# Nanobody design against an SCP2 sterol-binding domain

The target was the SCP2 sterol-binding domain-containing protein of an Anaerolineae bacterium.

Target sequence: MSTEKRVRRIFEKLPETFVPENAQGVKATIQFHLTGDGSGDWLVSIADGRVLVEERQIDKADLTLTLSAADYAAITSGESSAMILYALGRIKADGNLSLVMKFREMFDPSRVDQ

Starting nanobody, numbered sequentially like the target: QVQLQESGGGLVQPGGSLRLSCAASGSISVDSAMGWYRQTPGNQRELVATILGEVFIDYADSLKGRFTISRENAENTVYLQMNSLKPEDTAIYYCKYTEYLGLYRKIHYWGQGTQVTVSS

Co-folded model of the target and the binder:
Amino acid sequence: MSTEKRVRRIFEKLPETFVPENAQGVKATIQFHLTGDGSGDWLVSIADGRVLVEERQIDKADLTLTLSAADYAAITSGESSAMILYALGRIKADGNLSLVMKFREMFDPSRVDQ
Amino acid sequence: QVQLQESGGGLVQPGGSLRLSCAASGSISVDSAMGWYRQTPGNQRELVATILGEVFIDYADSLKGRFTISRENAENTVYLQMNSLKPEDTAIYYCKYTEYLGLYRKIHYWGQGTQVTVSS
């Protein structure tokens, strides 16, 4: 599966893993700017206990994450550590940094199997 | 497996300060968050503060400015400095450790809690 297909699948499946209980009172936009092979712009919008994922770029998201598409796919699968890649300068996080952890808490792949 | 050891709770007068510590041991991950939650009788645990790595911090809005979280990854220890304590800060304070498996999968561990009592 190509990196582009892996990334597209990740974002298409992301709303299915959404945990509304962890998003109470959250109104935020998170922009993923993915570079390299499989590059693209993906916007995750959270409001009123709901999530919307679009292939789209906006000018001022609350948080912007910049990394290669390959690194994003590797982090999602667990092949790479997000915190290690951040320390190496391979992930750039701009904006409201408290959303970095909140965003990770709002999705849970295991919820679908329960 | 992760084990958490909390310390630093106790009795303090209004306006006083306490520093809570929580040391994590066992199978420690670099991709992990640590934090503090508190609970009063009859209520759900509420966020006080969390820190991912050493740099990504989230505070409960009402506590920002009085409470400061920090983390020493080399010793796998998180600290909560609590200043200007008020009677409403009286609660059991729980340490939480979250290990991230991939981007979104998580395993949560909780400490046994430490009592903080603010009264004259």

Every structure and binding outcome described here was predicted by computation rather than measured.

## Side chains of CDR2 and CDR3

The first mutant, F56L in CDR2, had a strongly negative predicted effect. The binder's F56 had rested against target M83, Y86, L97 and V100, whereas the leucine variant could not be placed reliably. This hydrophobic patch probably needed the broad face of a ring.

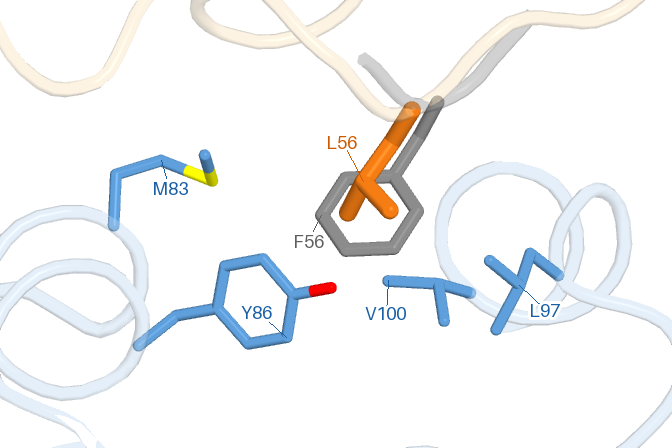
F56L beside target M83, Y86, L97 and V100, with the old side chain gray, the new one orange and the target's residues blue. Dashes in these pictures mark polar contacts in a single prediction; only those that persist from model to model count as bonds in the text.

L103F, in CDR3, had a negative predicted effect. The binder's leucine had touched target Y72, I75 and R104. Phenylalanine kept the backbone hydrogen bond with I75 and reached target T76 and F103, but gave up Y72 and the backbone bond to R104. The ring may have been too bulky to sit as leucine did.

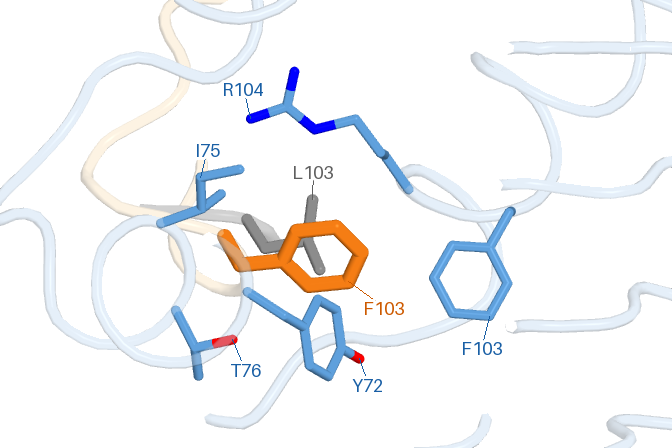
L103F with target Y72, I75, T76, F103 and R104.

For F56Y, the predicted effect was strongly negative. Tyrosine stayed against target L97 and V100, but lost M83 and exchanged packing with Y86 for a hydrogen bond. A ring alone was therefore not enough, and the hydroxyl seemed to disturb the nonpolar fit.

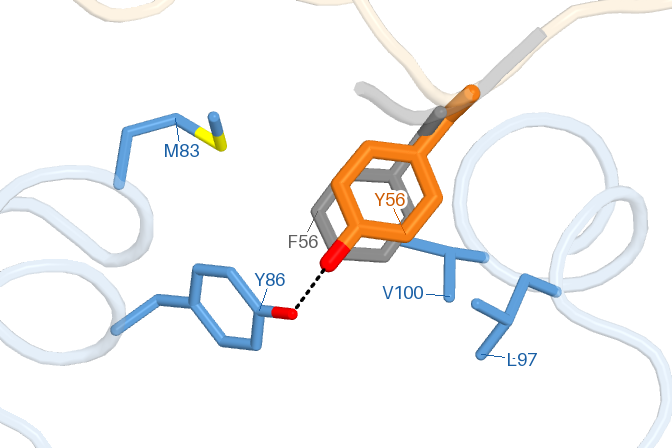
F56Y with target M83, Y86, L97 and V100.

The predicted effect of Y104Q, in CDR3, was neutral. The binder's tyrosine had lain among target L14, F103, R104, F107 and P109, while glutamine only grazed T76, P109 and S110. Meanwhile, binder D31 traded its salt bridge with target R104 for hydrogen bonds to S81 and A82, which may have offset the lost packing. The starting design remained the running best.

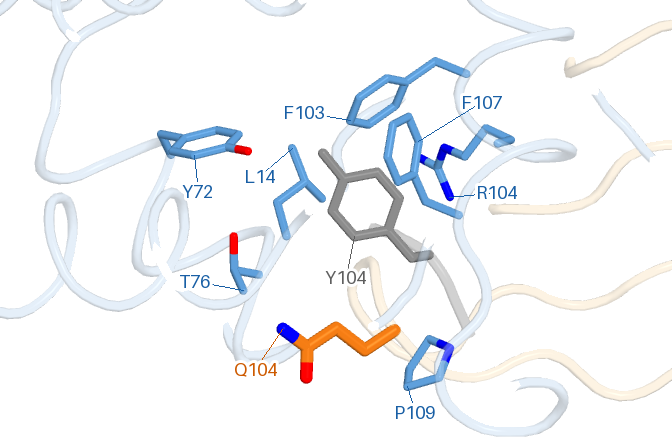
Y104Q with target L14, T76, F103, R104, F107 and P109.

## CDR1 and CDR2 beside target M83

D31S, in CDR1, had a large negative effect in the prediction. The binder's aspartate had touched target M83 and paired with R104, and the serine variant had no dependable placement. Since the preceding mutant had lost that salt bridge without penalty, the carboxylate's value may have lain in its ability to take several polar partners.

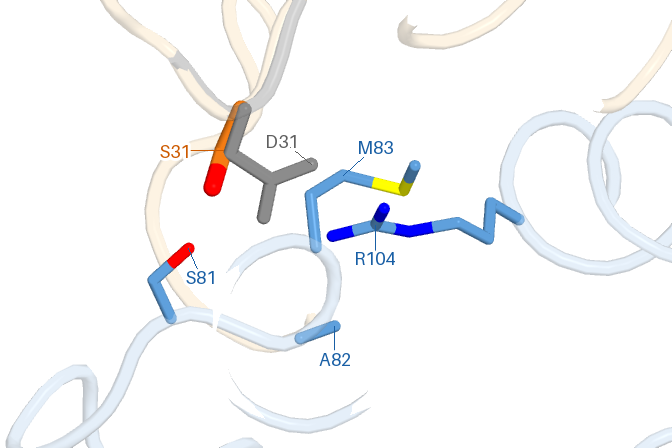
D31S, laid onto the earlier design's pose, near target S81, A82, M83 and R104.

With L52D in CDR2, the predicted effect was strongly negative. Aspartate touched target M83 and M101, as leucine had, and added a salt bridge to R104. However, binder D31 lost its contact with M83, and binder G102 its backbone bond to R104. The new ion pair probably could not repay the cost of stripping water from a charge between methionines.

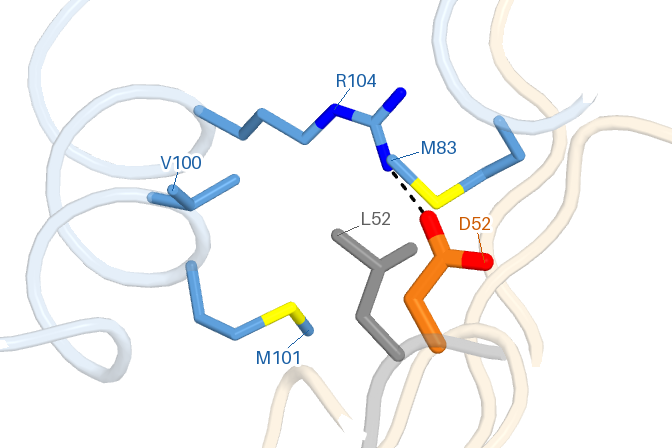
L52D with target M83, V100, M101 and R104.

## The CDR3 loop

The double mutant T98P/G102L had a strongly negative predicted effect. Binder T98 had only brushed target E105, and G102 had made a backbone hydrogen bond to target R104. The variant gave no trustworthy complex. Proline restricts the backbone and leucine needs room that glycine does not, so either edit could have distorted the loop.

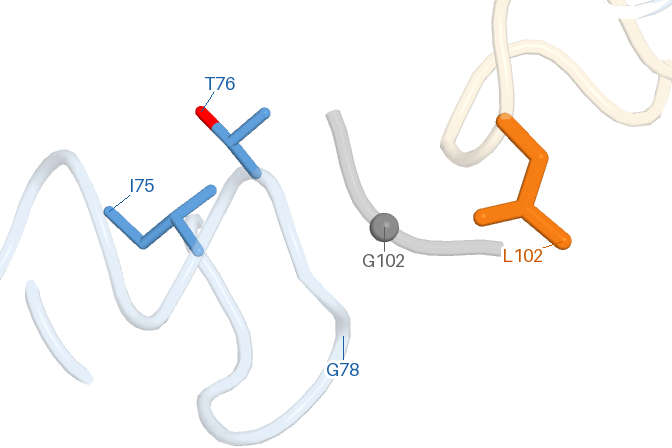
G102L from the double mutant, laid onto the earlier design's pose, near target I75, T76 and G78.

Y104K had a large negative predicted effect. The tyrosine's contacts around target L14, F103 and F107 gave way to an uncertain placement of the binder. Because neutral glutamine had been tolerated, the likely problem was a positive charge in a largely nonpolar site near target R104.

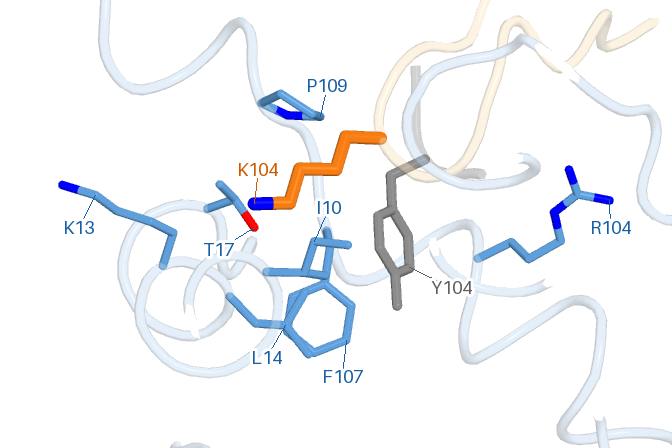
Y104K, laid onto the earlier design's pose, near target K13, L14, R104, F107 and P109.

For Y104F, the predicted effect was positive. Phenylalanine retained the tyrosine's contacts with target L14, F103, R104, F107 and P109. Elsewhere, binder D31 gained a hydrogen bond to the backbone of target A82, and binder T50 left M101. The hydroxyl had shown no bond to the target, so removing it plausibly spared the cost of burying a polar group. This mutant became the running best.

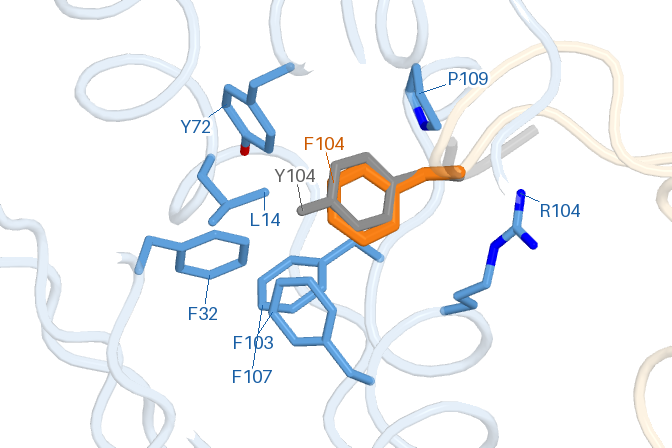
Y104F with target L14, F103, R104, F107 and P109.

## Aliphatic side chains in CDR2 and CDR3

L52I, made on the Y104F background, had a negative predicted effect. Isoleucine met target M83 and M101 just as leucine had, and binder T50 and D58 gained contact with M101. These contacts did not explain the decline, although branching nearer the backbone may have fitted less comfortably.

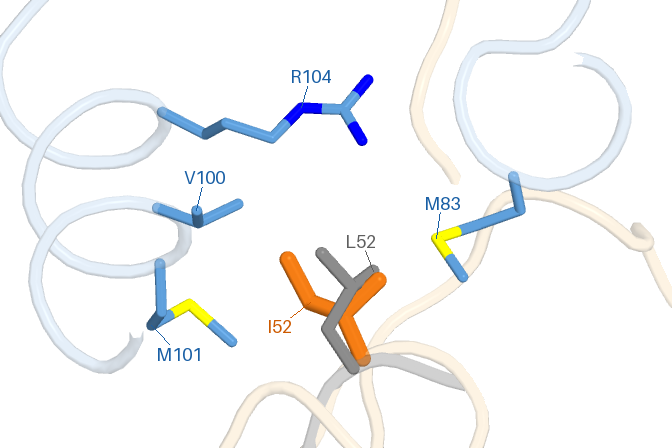
L52I with target M83, V100, M101 and R104.

The predicted effect of L103T was negative. Threonine abandoned leucine's contacts with target Y72, I75 and R104, and instead lay against T76 and hydrogen-bonded to it. With phenylalanine also disfavored, the position appeared to suit a nonpolar side chain of intermediate size.

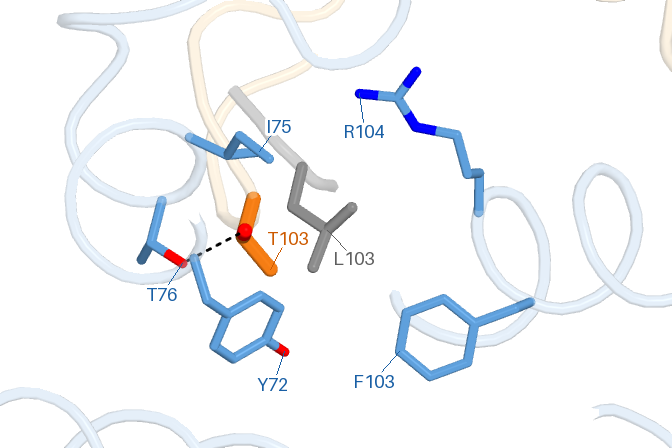
L103T with target Y72, I75, T76, F103 and R104.

L101A, in CDR3, had a negative predicted effect. Both side chains merely skimmed target G78, but contacts shifted elsewhere. Binder D31 lost target M83, L52 lost M101 and Y100 lost its hydrogen bond to E105, while T50 and D58 gained contact with M101. The leucine may have mattered indirectly, by supporting the loop's shape.

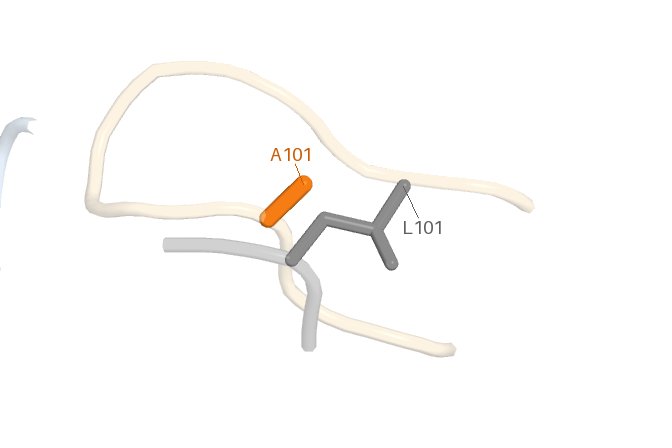
L101A, with no target residue close enough to be drawn.

## The stretch from target R104 to S110

K106R, in CDR3, produced a positive predicted effect. Like lysine, arginine hydrogen-bonded to the backbone of target R104 and F107. It also reached P109 and formed a salt bridge with D108, which probably outweighed its nearness to the positive R104 side chain. Binder D31 released R104 and gained bonds to target S81 and the M83 backbone. The running best now carried Y104F/K106R.

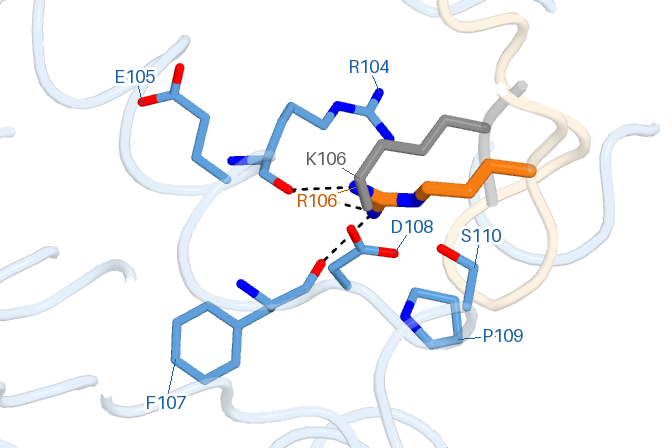
K106R with target R104, E105, F107, D108 and P109.

## The CDR2 face

F56L, tested on this new background, had a strongly negative predicted effect. Phenylalanine had still covered target M83, Y86, L97 and V100, and with leucine the binder again found no reliable position. The CDR3 edits had evidently not relieved the dependence on this ring.

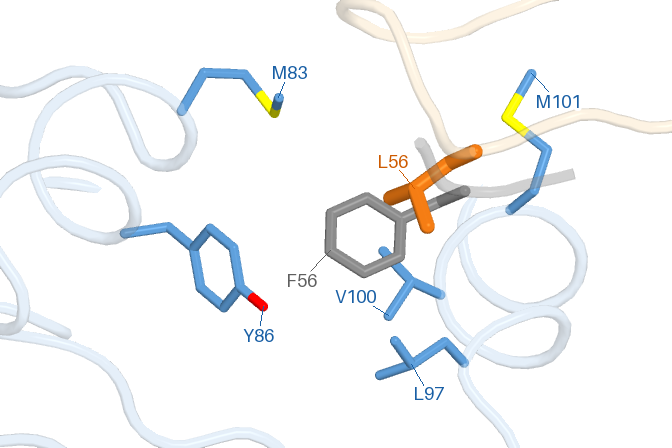
F56L on the Y104F/K106R background, with target M83, Y86, L97, V100 and M101.

For D58S in CDR2, the predicted effect was negligible. Aspartate had formed a salt bridge with target K102 but also sat near the negative E105. Serine kept the contact with target M101 and hydrogen-bonded to E105. The lost attraction and relieved repulsion may have roughly cancelled, and the running best kept D58.

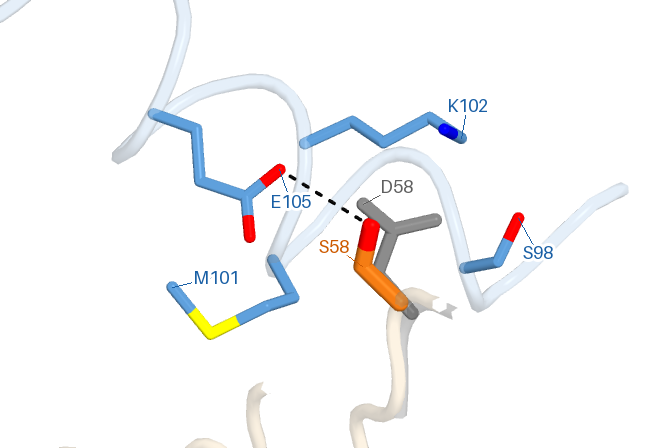
D58S with target S98, M101, K102 and E105.

## CDR1 and the base of CDR3

I28T/R106N had a positive predicted effect. Binder position 28, in CDR1, made no lasting target contact with either side chain. Asparagine at 106 gave up the salt bridge but hydrogen-bonded to target R104 and D108 and stayed against P109, while binder G102 regained its backbone bond to R104. Removing a positive charge beside R104 may have helped, but neither edit was tested alone, so neither could be credited. Both entered the running best.

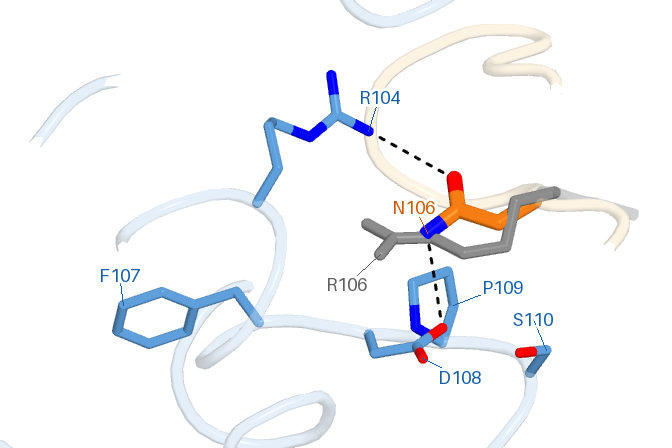
R106N from the double mutant, with target R104, F107, D108, P109 and S110.

The predicted effect of N106L was strongly negative. Leucine touched only target E105, losing asparagine's hydrogen bonds to R104 and D108 and its contact with P109. Binder D31 also swung from target S81 and A82 back to R104. Lysine, arginine and asparagine had all offered hydrogen bonds here, suggesting that this site needed a polar side chain.

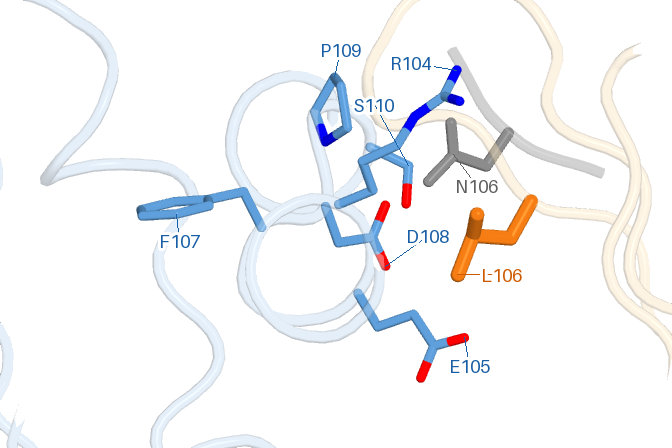
N106L with target R104, E105, F107, D108 and P109.

## What the target wants from a binder

The best design overall carried I28T/Y104F/K106N relative to the start. Its predicted binding was much improved, and its interface was modelled with confidence.

Final sequence: QVQLQESGGGLVQPGGSLRLSCAASGSTSVDSAMGWYRQTPGNQRELVATILGEVFIDYADSLKGRFTISRENAENTVYLQMNSLKPEDTAIYYCKYTEYLGLFRNIHYWGQGTQVTVSS

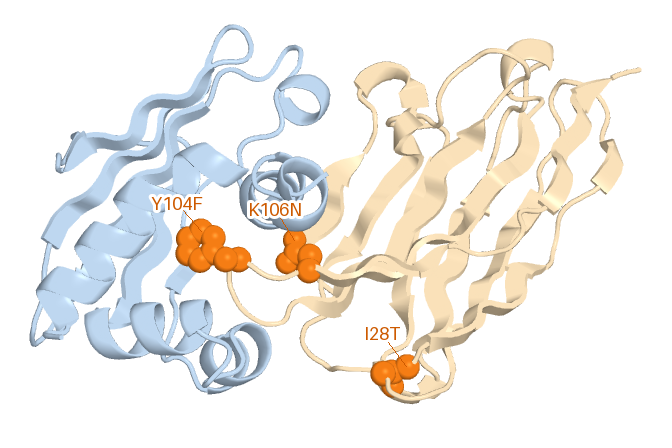
The final complex, with the target pale blue, the binder pale orange and the side chains that differ from the start as orange spheres.

The predictions favored a nonpolar core on the binder, with F56 over target M83, Y86, L97 and V100, and L52 against M83. In CDR3 they favored leucine at 103 and phenylalanine at 104. In the final model this pair had shifted to lie against target L14 and T76, with binder F104 also reaching I10, K13 and T17.

Around that core, the predictions favored polar partners: binder D31 facing target S81 and the backbone of A82 and M83, and a hydrogen-bonding residue such as asparagine at 106 facing target R104 and D108. Binder position 58 accepted aspartate or serine, while L101 and the T98/G102 pair were best left alone.

The predictions disfavored shrinking or hydroxylating the binder's F56, replacing D31 with serine, changing the shape of L52 or L103, placing aspartate at 52 or lysine at 104, and making position 106 nonpolar. A new salt bridge or hydrogen bond did not make up for a poorer fit in the hydrophobic patches.